# Substitutions in a minibinder against a family 2 glycosyl transferase

The target is a family 2 glycosyl transferase from Lactobacillales, possibly one domain of it: MSELISVVVPIYNTGKYLVECVEHILKQTYQNIEIILVDDGSTDNSGEICDAFMMQDNRVRVLHHKIRGGGSTS

The starting design is a 93-residue minibinder: QLPPASFVRLVRVRLSEISGSKKVAVAQMLPAESGEVVAMAPGVVRLSDLRTRPEVRRVHRFRLDGRNWRLRARFRLSKDGKTLEIRLEVRRQ

A model of the two together, with the target as the first chain:
Amino acid sequence: MSELISVVVPIYNTGKYLVECVEHILKQTYQNIEIILVDDGSTDNSGEICDAFMMQDNRVRVLHHKIRGGGSTS
Amino acid sequence: QLPPASFVRLVRVRLSEISGSKKVAVAQMLPAESGEVVAMAPGVVRLSDLRTRPEVRRVHRFRLDGRNWRLRARFRLSKDGKTLEIRLEVRRQ
Repeated sequence: MSELISVVVPIYNTGKYLVECVEHILKQTYQNIEIILVDDGSTDNSGEICDAFMMQDNRVRVLHHKIRGGGSTS
Repeated sequence: QLPPASFVRLVRVRLSEISGSKKVAVAQMLPAESGEVVAMAPGVVRLSDLRTRPEVRRVHRFRLDGRNWRLRARFRLSKDGKTLEIRLEVRRQ
């Protein structure tokens, strides 16, 4: 029996690498996870990629921070 | 290209967004020289510990691309108890 772990992943302008990273987390042997992607106001396609993961896997949640003004928040 | 020798990332997540879990972690993406990206987490923290302690710290040391790295995460709850606050410090030697 395993407990749910929430994995917070801060995202900023990482669209080139984001797919590989999230897929790696989802493939880990510990499956009882939720992934919280925190998009810190990305200006590339990172936010769209985050949303696509949320549509494909119910363990993925996305929080979009608007314009960066003093750090990452959700 | 190599990431900076050190940087700090501040993360805030409302506890209402973490519903259903008792444990949290933060994962930092790090680009490898191969062009791949790895997600590295300093460790797992029980949310109940954050309600009884002012701060919980986790440290993870690892080797990537022949270099030593240290990730240190400091977890705390906001003053009103509704937001998880994480200060993630990343250092490469």

All structures and binding effects described here are inferred by computation, not observed in experiments.

At the center of the site, binder strand 2 (K23, A25, A27) forms backbone hydrogen bonds with target S6 and V8. Binder strand 1 lies against target V8, P10 and L63, while binder M29 and V37 meet a helical patch around target Y17 and C21. Binder K23 and R46 form salt bridges with target E3. Each variant is made from the best design so far and compared with it.

## R12E, E17D, V24T and E36F

With R12E, E17D, V24T and E36F, predicted binding is much weaker. Originally, binder R12 rests on target T73 and binder E17 meets target R61 and L63; the other two positions make only glancing contact. The variant cannot be placed reliably, so the contacts do not identify a cause.

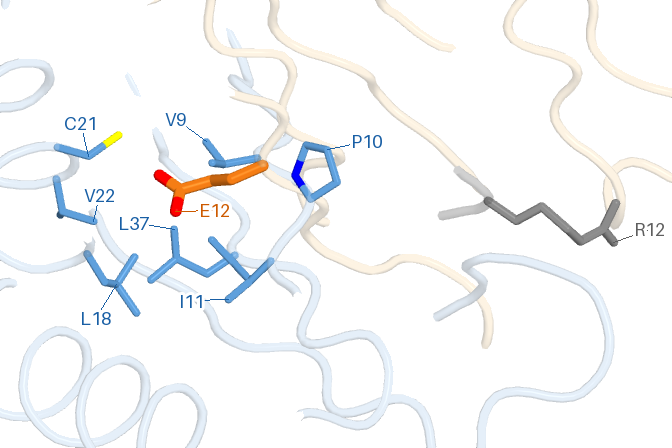
R12E laid onto the earlier pose near target P10, I11 and L18, with the old side chain gray, the new one orange and target residues blue. Only one of the repeated predictions is pictured each time, with dashes for its possible hydrogen bonds; the text counts only contacts that most of the models share.

## L10Q, V11F, E17L and V26I

The variant carrying L10Q, V11F, E17L and V26I scores far below the starting design, and its binding mode is uncertain. Beforehand, binder V11 sits against target P10, which binder V26 also grazes. Enlarging both valines might crowd this spot, although L10Q and E17L also alter interface positions.

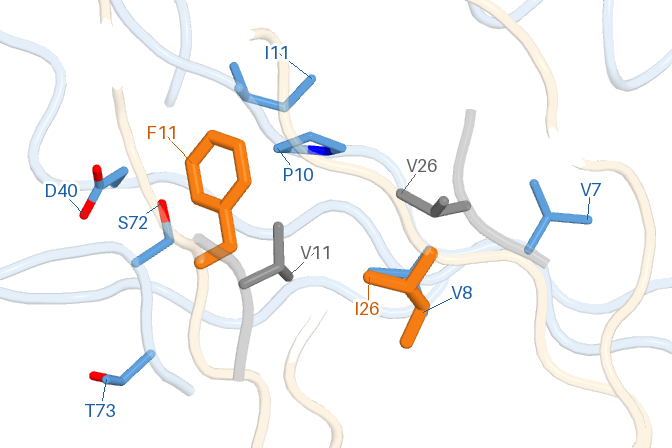
V11F and V26I laid onto the earlier pose, near target V8, P10 and S72.

## S16F, K22R, G35T and R46K

Together, S16F, K22R, G35T and R46K have a strongly negative predicted effect. The first three positions originally just brush the target, and lysine keeps the charge that binder R46 offers target E3. With no dependable model of the complex, the loss is unexplained.

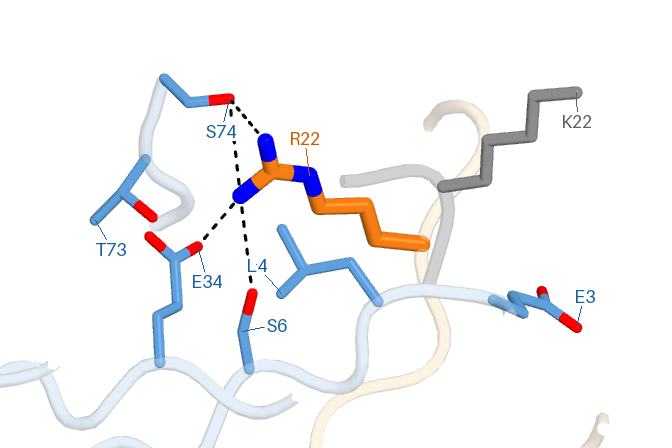
K22R with target E3, L4, S6 and E34.

## M29F and A39W

Introducing M29F and A39W leaves predicted binding about the same. Binder M29 touches target T14, L18 and C21, whereas phenylalanine meets target V9, C21 and I25. Tryptophan at binder 39 reaches target H24. The helical patch appears to accommodate these aromatic rings without rewarding them, and neither is kept.

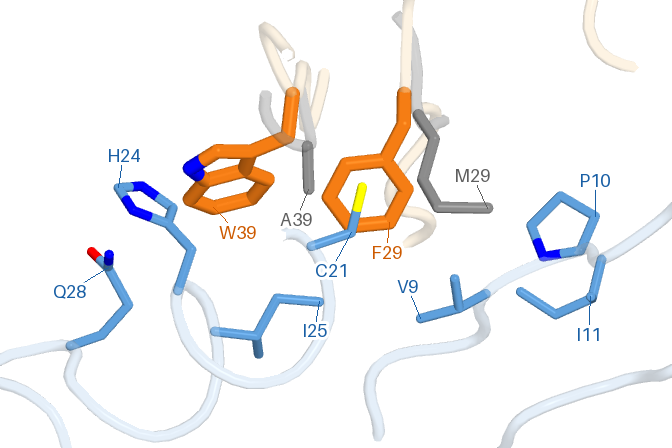
M29F and A39W among target V9, C21, H24 and I25.

## R12F, S16H, K23L and V37I

Combining R12F, S16H, K23L and V37I gives a far poorer predicted binder, with no trustworthy placement. Leucine cannot reproduce the salt bridge from binder K23 to target E3. That may contribute, but the binder side chains lying against target T73 and Y17 change too.

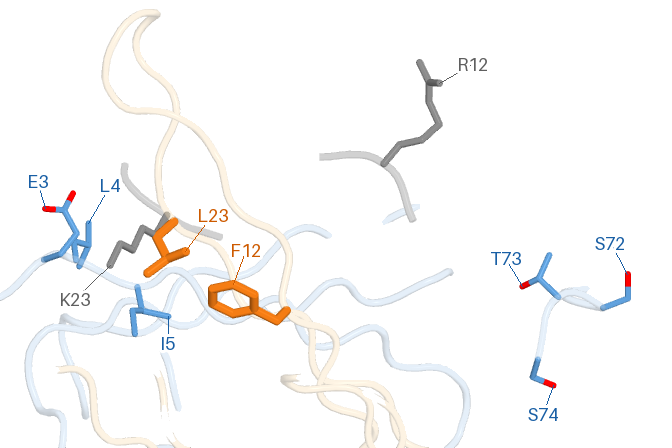
K23L and R12F with target E3, I5 and T73.

## S34D and A39L

With S34D and A39L, predicted binding is stronger. Binder A39, on strand 3, scarcely reaches target C21 and I25, while the longer leucine packs against both. Binder 34 has no lasting target contact before or after. Better coverage of a nonpolar patch is therefore the likelier explanation, though leucine is not tested alone. Both substitutions are carried forward.

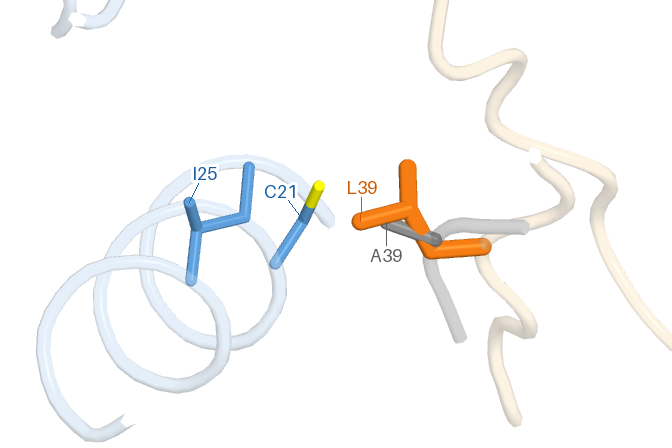
A39L beside target C21 and I25.

## E17D and S19R

The pair E17D and S19R scores level with the best design so far. The shorter aspartate keeps a backbone hydrogen bond to target R61 but loses the salt bridge. Arginine trades one hydrogen bond to target E34 for one to the backbone of target N58, and brings positive charge near target R61. Gains and losses may cancel, and the variant is set aside.

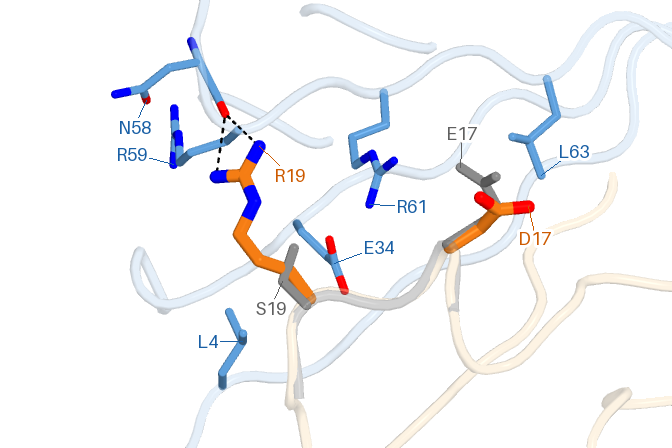
E17D and S19R with target E34, N58, R61 and L63.

## M29L and P31I

Substituting M29L and P31I has little predicted effect. Leucine keeps methionine's contacts with target T14 and C21, and isoleucine takes proline's place against target Y17. One nonpolar group seems to serve as well as the other.

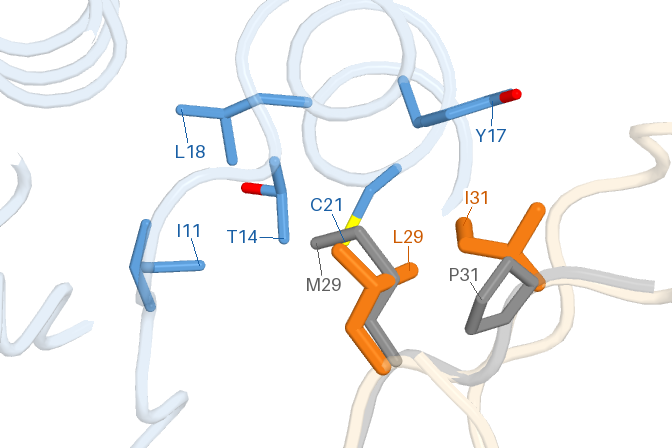
M29L and P31I near target T14, Y17 and C21.

## M29P and R46P

The predicted effect of M29P and R46P is negative. Binder P29 touches target V9 and C21 but leaves target T14, and binder P46 gives up the salt bridge to target E3. Proline also lacks a backbone NH and often distorts strands, which could matter at binder 29. Either substitution may be responsible.

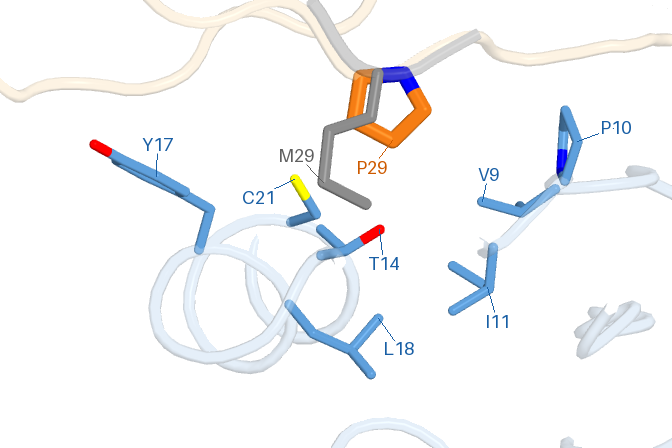
M29P with target V9, T14 and C21.

## P31R and E36P

After P31R and E36P, predicted binding is essentially unchanged. Arginine stays against target Y17 and adds a hydrogen bond to it, while proline removes a negative charge near target E20. Both look helpful, so the contacts do not explain the flat result.

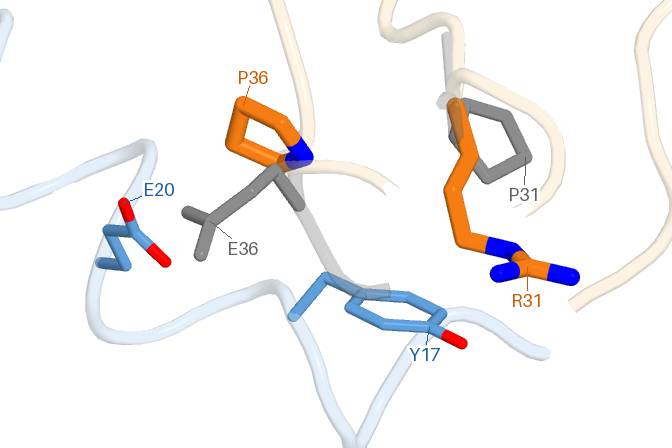
P31R and E36P beside target Y17 and E20.

## E17D, I18L, S19R and E36S

The variant with E17D, I18L, S19R and E36S is a better predicted binder. Binder L18 settles against target I36, which isoleucine only grazed, and serine removes the like-charge pairing of binder E36 with target E20. Binder D17 again loses its salt bridge, while binder R19 bonds to target N58 and now also lies along target E34 and R61. Elsewhere, binder F7 gains contact with target T73.

Because E17D and S19R were neutral as a pair, the gain presumably needs I18L, E36S or both, perhaps in cooperation with that pair. All four are carried forward.

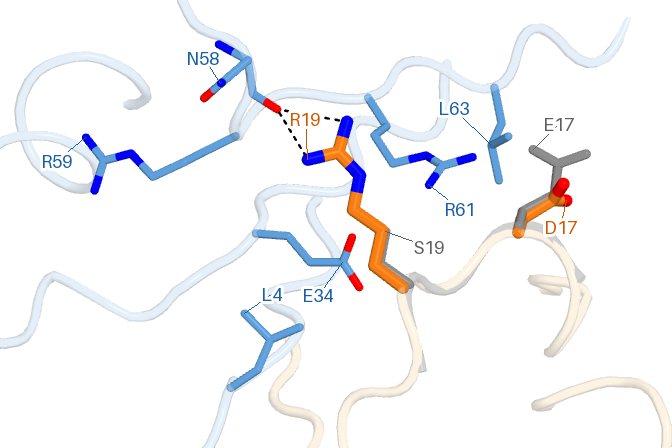
S19R and E17D among target E34, N58, R61 and L63.

## L10Q, D17W, K23F and A27G

With L10Q, D17W, K23F and A27G, the variant scores below the best design so far. Tryptophan spreads over target I36, R61, V62 and L63, but binder L18 loses its contact with target I36. Phenylalanine keeps the strand pairing and forfeits the salt bridge to target E3. Glycine also stays paired, though its flexibility may loosen the strand, and binder 10 remains unengaged. The new packing apparently fails to offset the losses.

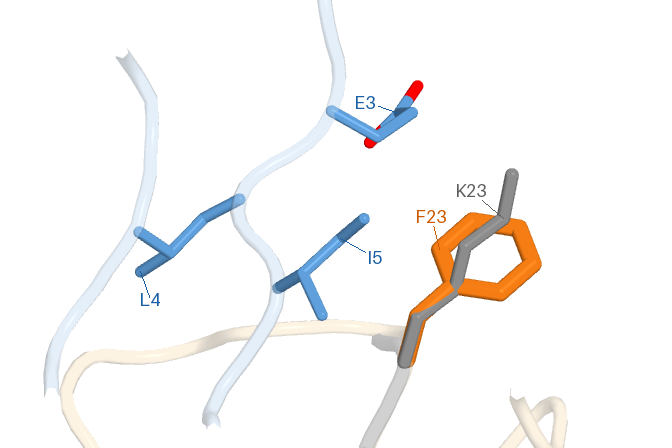
K23F beside target E3, L4 and I5.

## V37A and F75W

Making V37A and F75W hardly alters predicted binding. Alanine still touches target Y17 but no longer reaches target C21, and binder 75 has no persistent target contact in either form. The full reach of valine seems dispensable here.

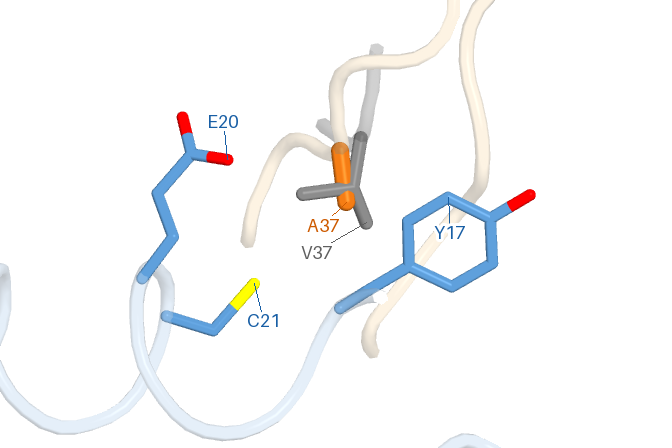
V37A with target Y17, E20 and C21.

## A5E and V44I

The predicted effect of A5E and V44I is neutral. Binder 5 loses a faint contact with target S74, and binder 44 gains an equally faint one with target I5. Both positions probably contribute little.

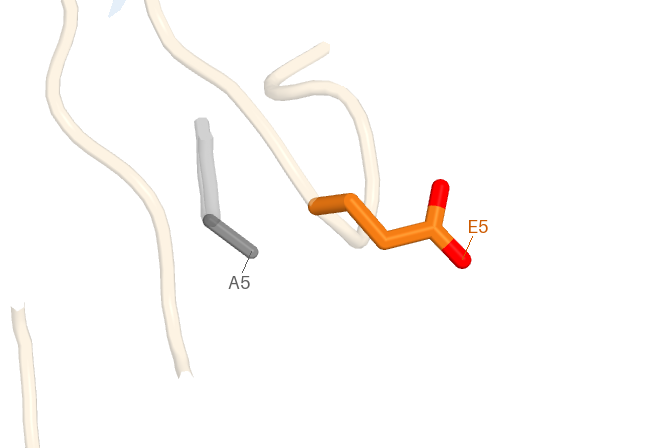
A5E, with the old binder laid onto the new pose and no target residue near enough to draw.

## S6K and L18E

A variant bearing S6K and L18E scores about the same as the best design so far. Binder 6 loses its backbone hydrogen bonds to target S74, and binder 18 leaves target I36. Neighbors may compensate: binder V13 now meets target I36, and binder R14 replaces binder D17 in bonding to target R61. Leucine at binder 18 thus appears not to be essential.

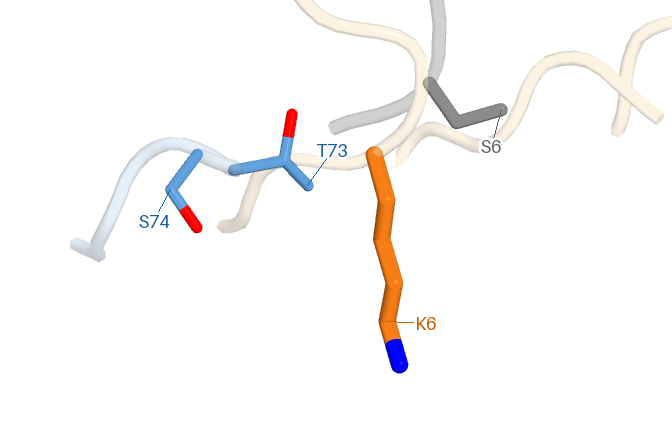
S6K near target T73 and S74.

## Q1E and S6N

With Q1E and S6N, predicted binding holds steady. Glutamate drops a marginal contact with target Y12, and asparagine retains part of the hydrogen bonding to target S74. The binder's N-terminal loop again looks tolerant.

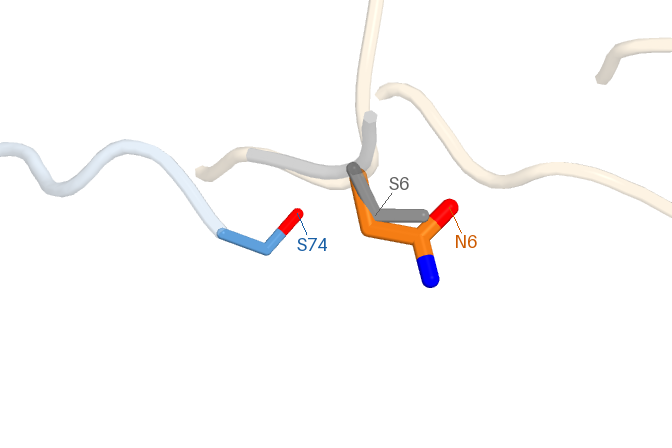
S6N beside target S74.

## V26T and M29A

The substitutions V26T and M29A weaken predicted binding. Threonine exchanges packing against target P10 for a hydrogen bond to the backbone of target V8, while binder A27 loses its own bond to that residue. Alanine keeps target C21 but falls short of target T14 and L18. Disturbed strand pairing and reduced nonpolar contact are both plausible causes.

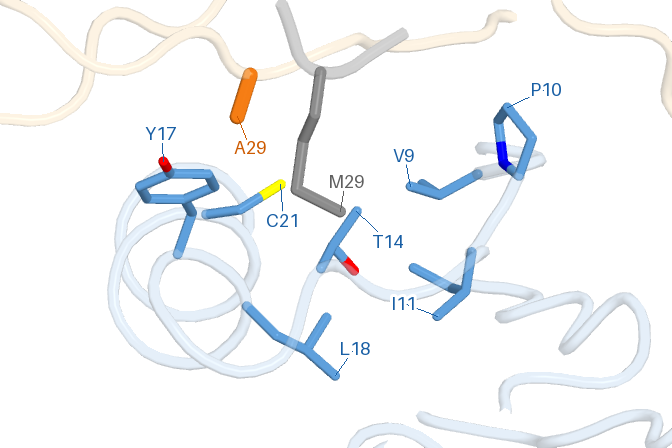
M29A with target T14, L18 and C21.

## V8A and V13I

Pairing V8A with V13I yields a comparable predicted binder. Isoleucine adds target V38 to the existing contacts with target V8 and L63, while binder 8 loses its backbone bond to target S72. These changes may offset each other, or both may be minor.

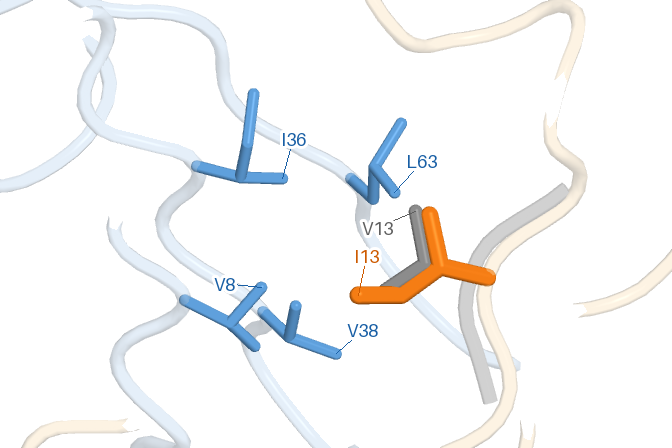
V13I among target V8, I36, V38 and L63.

## V24N and A25L

With V24N and A25L, predicted binding is far weaker. Binder A25 pairs through its backbone with target S6 and V8; leucine makes neither bond, and binder N24 pairs with target S6 instead. The binder shifts, parting binder V13 from target V8 and moving binder R9 from target P10 to target Y12 and D40. Leucine may be too bulky for the original pairing, although asparagine's part cannot be separated out.

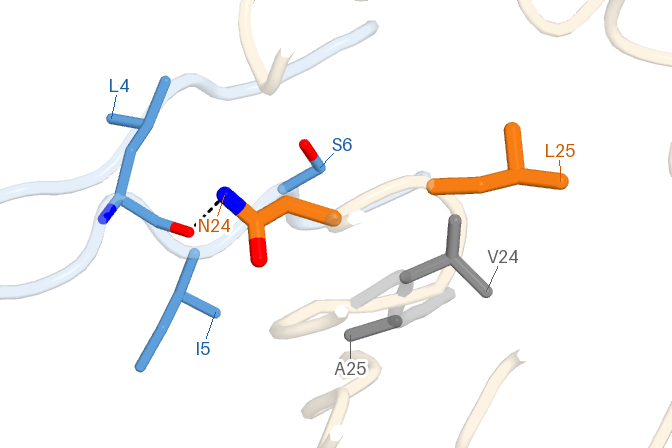
A25L and V24N near target L4, I5 and S6, with the old binder laid onto the new pose.

## The resulting design

The best design overall carries E17D, I18L, S19R, S34D, E36S and A39L, and is a better predicted binder than the start.

Its sequence is: QLPPASFVRLVRVRLSDLRGSKKVAVAQMLPAEDGSVVLMAPGVVRLSDLRTRPEVRRVHRFRLDGRNWRLRARFRLSKDGKTLEIRLEVRRQ

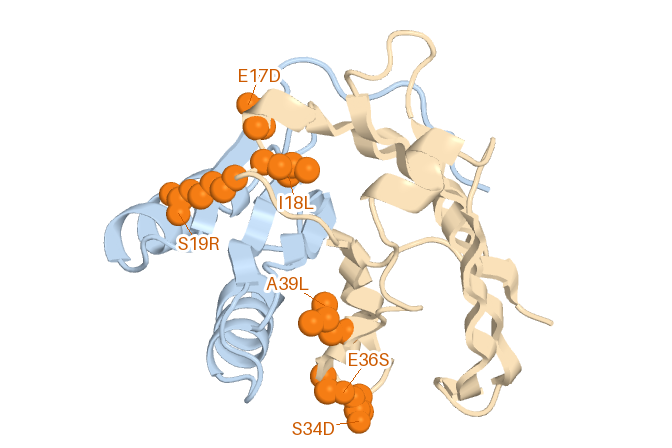
The whole final complex, with the target pale blue, the binder pale orange and side chains that differ from the start as orange spheres.

## What this target wants from a binder

The predictions favor an intact backbone pairing of binder K23, A25 and A27 with target S6 and V8. Along this strand, they favor lysine at 23 facing target E3, a small side chain at 25, and valine at 26, which joins binder V11 against target P10. Every variant altering binder 23 to 27 fares worse, as do both that replace binder R46. Since substitutions always come in groups, individual preferences remain inferences.

Against the target helix, the models favor medium-sized nonpolar side chains: leucine at binder 39 for target C21 and I25, and methionine at binder 29, where leucine and phenylalanine also appear tolerated. Valine or isoleucine suits binder 13, over target V8 and L63. The best design also combines the binder loop D17, L18 and R19, facing target E34, I36 and R61, with an uncharged binder 36 near target E20.

The predictions argue against proline or alanine at binder 29, nonpolar replacements for binder K23, and added bulk at binder 25, at the center of the strand pairing.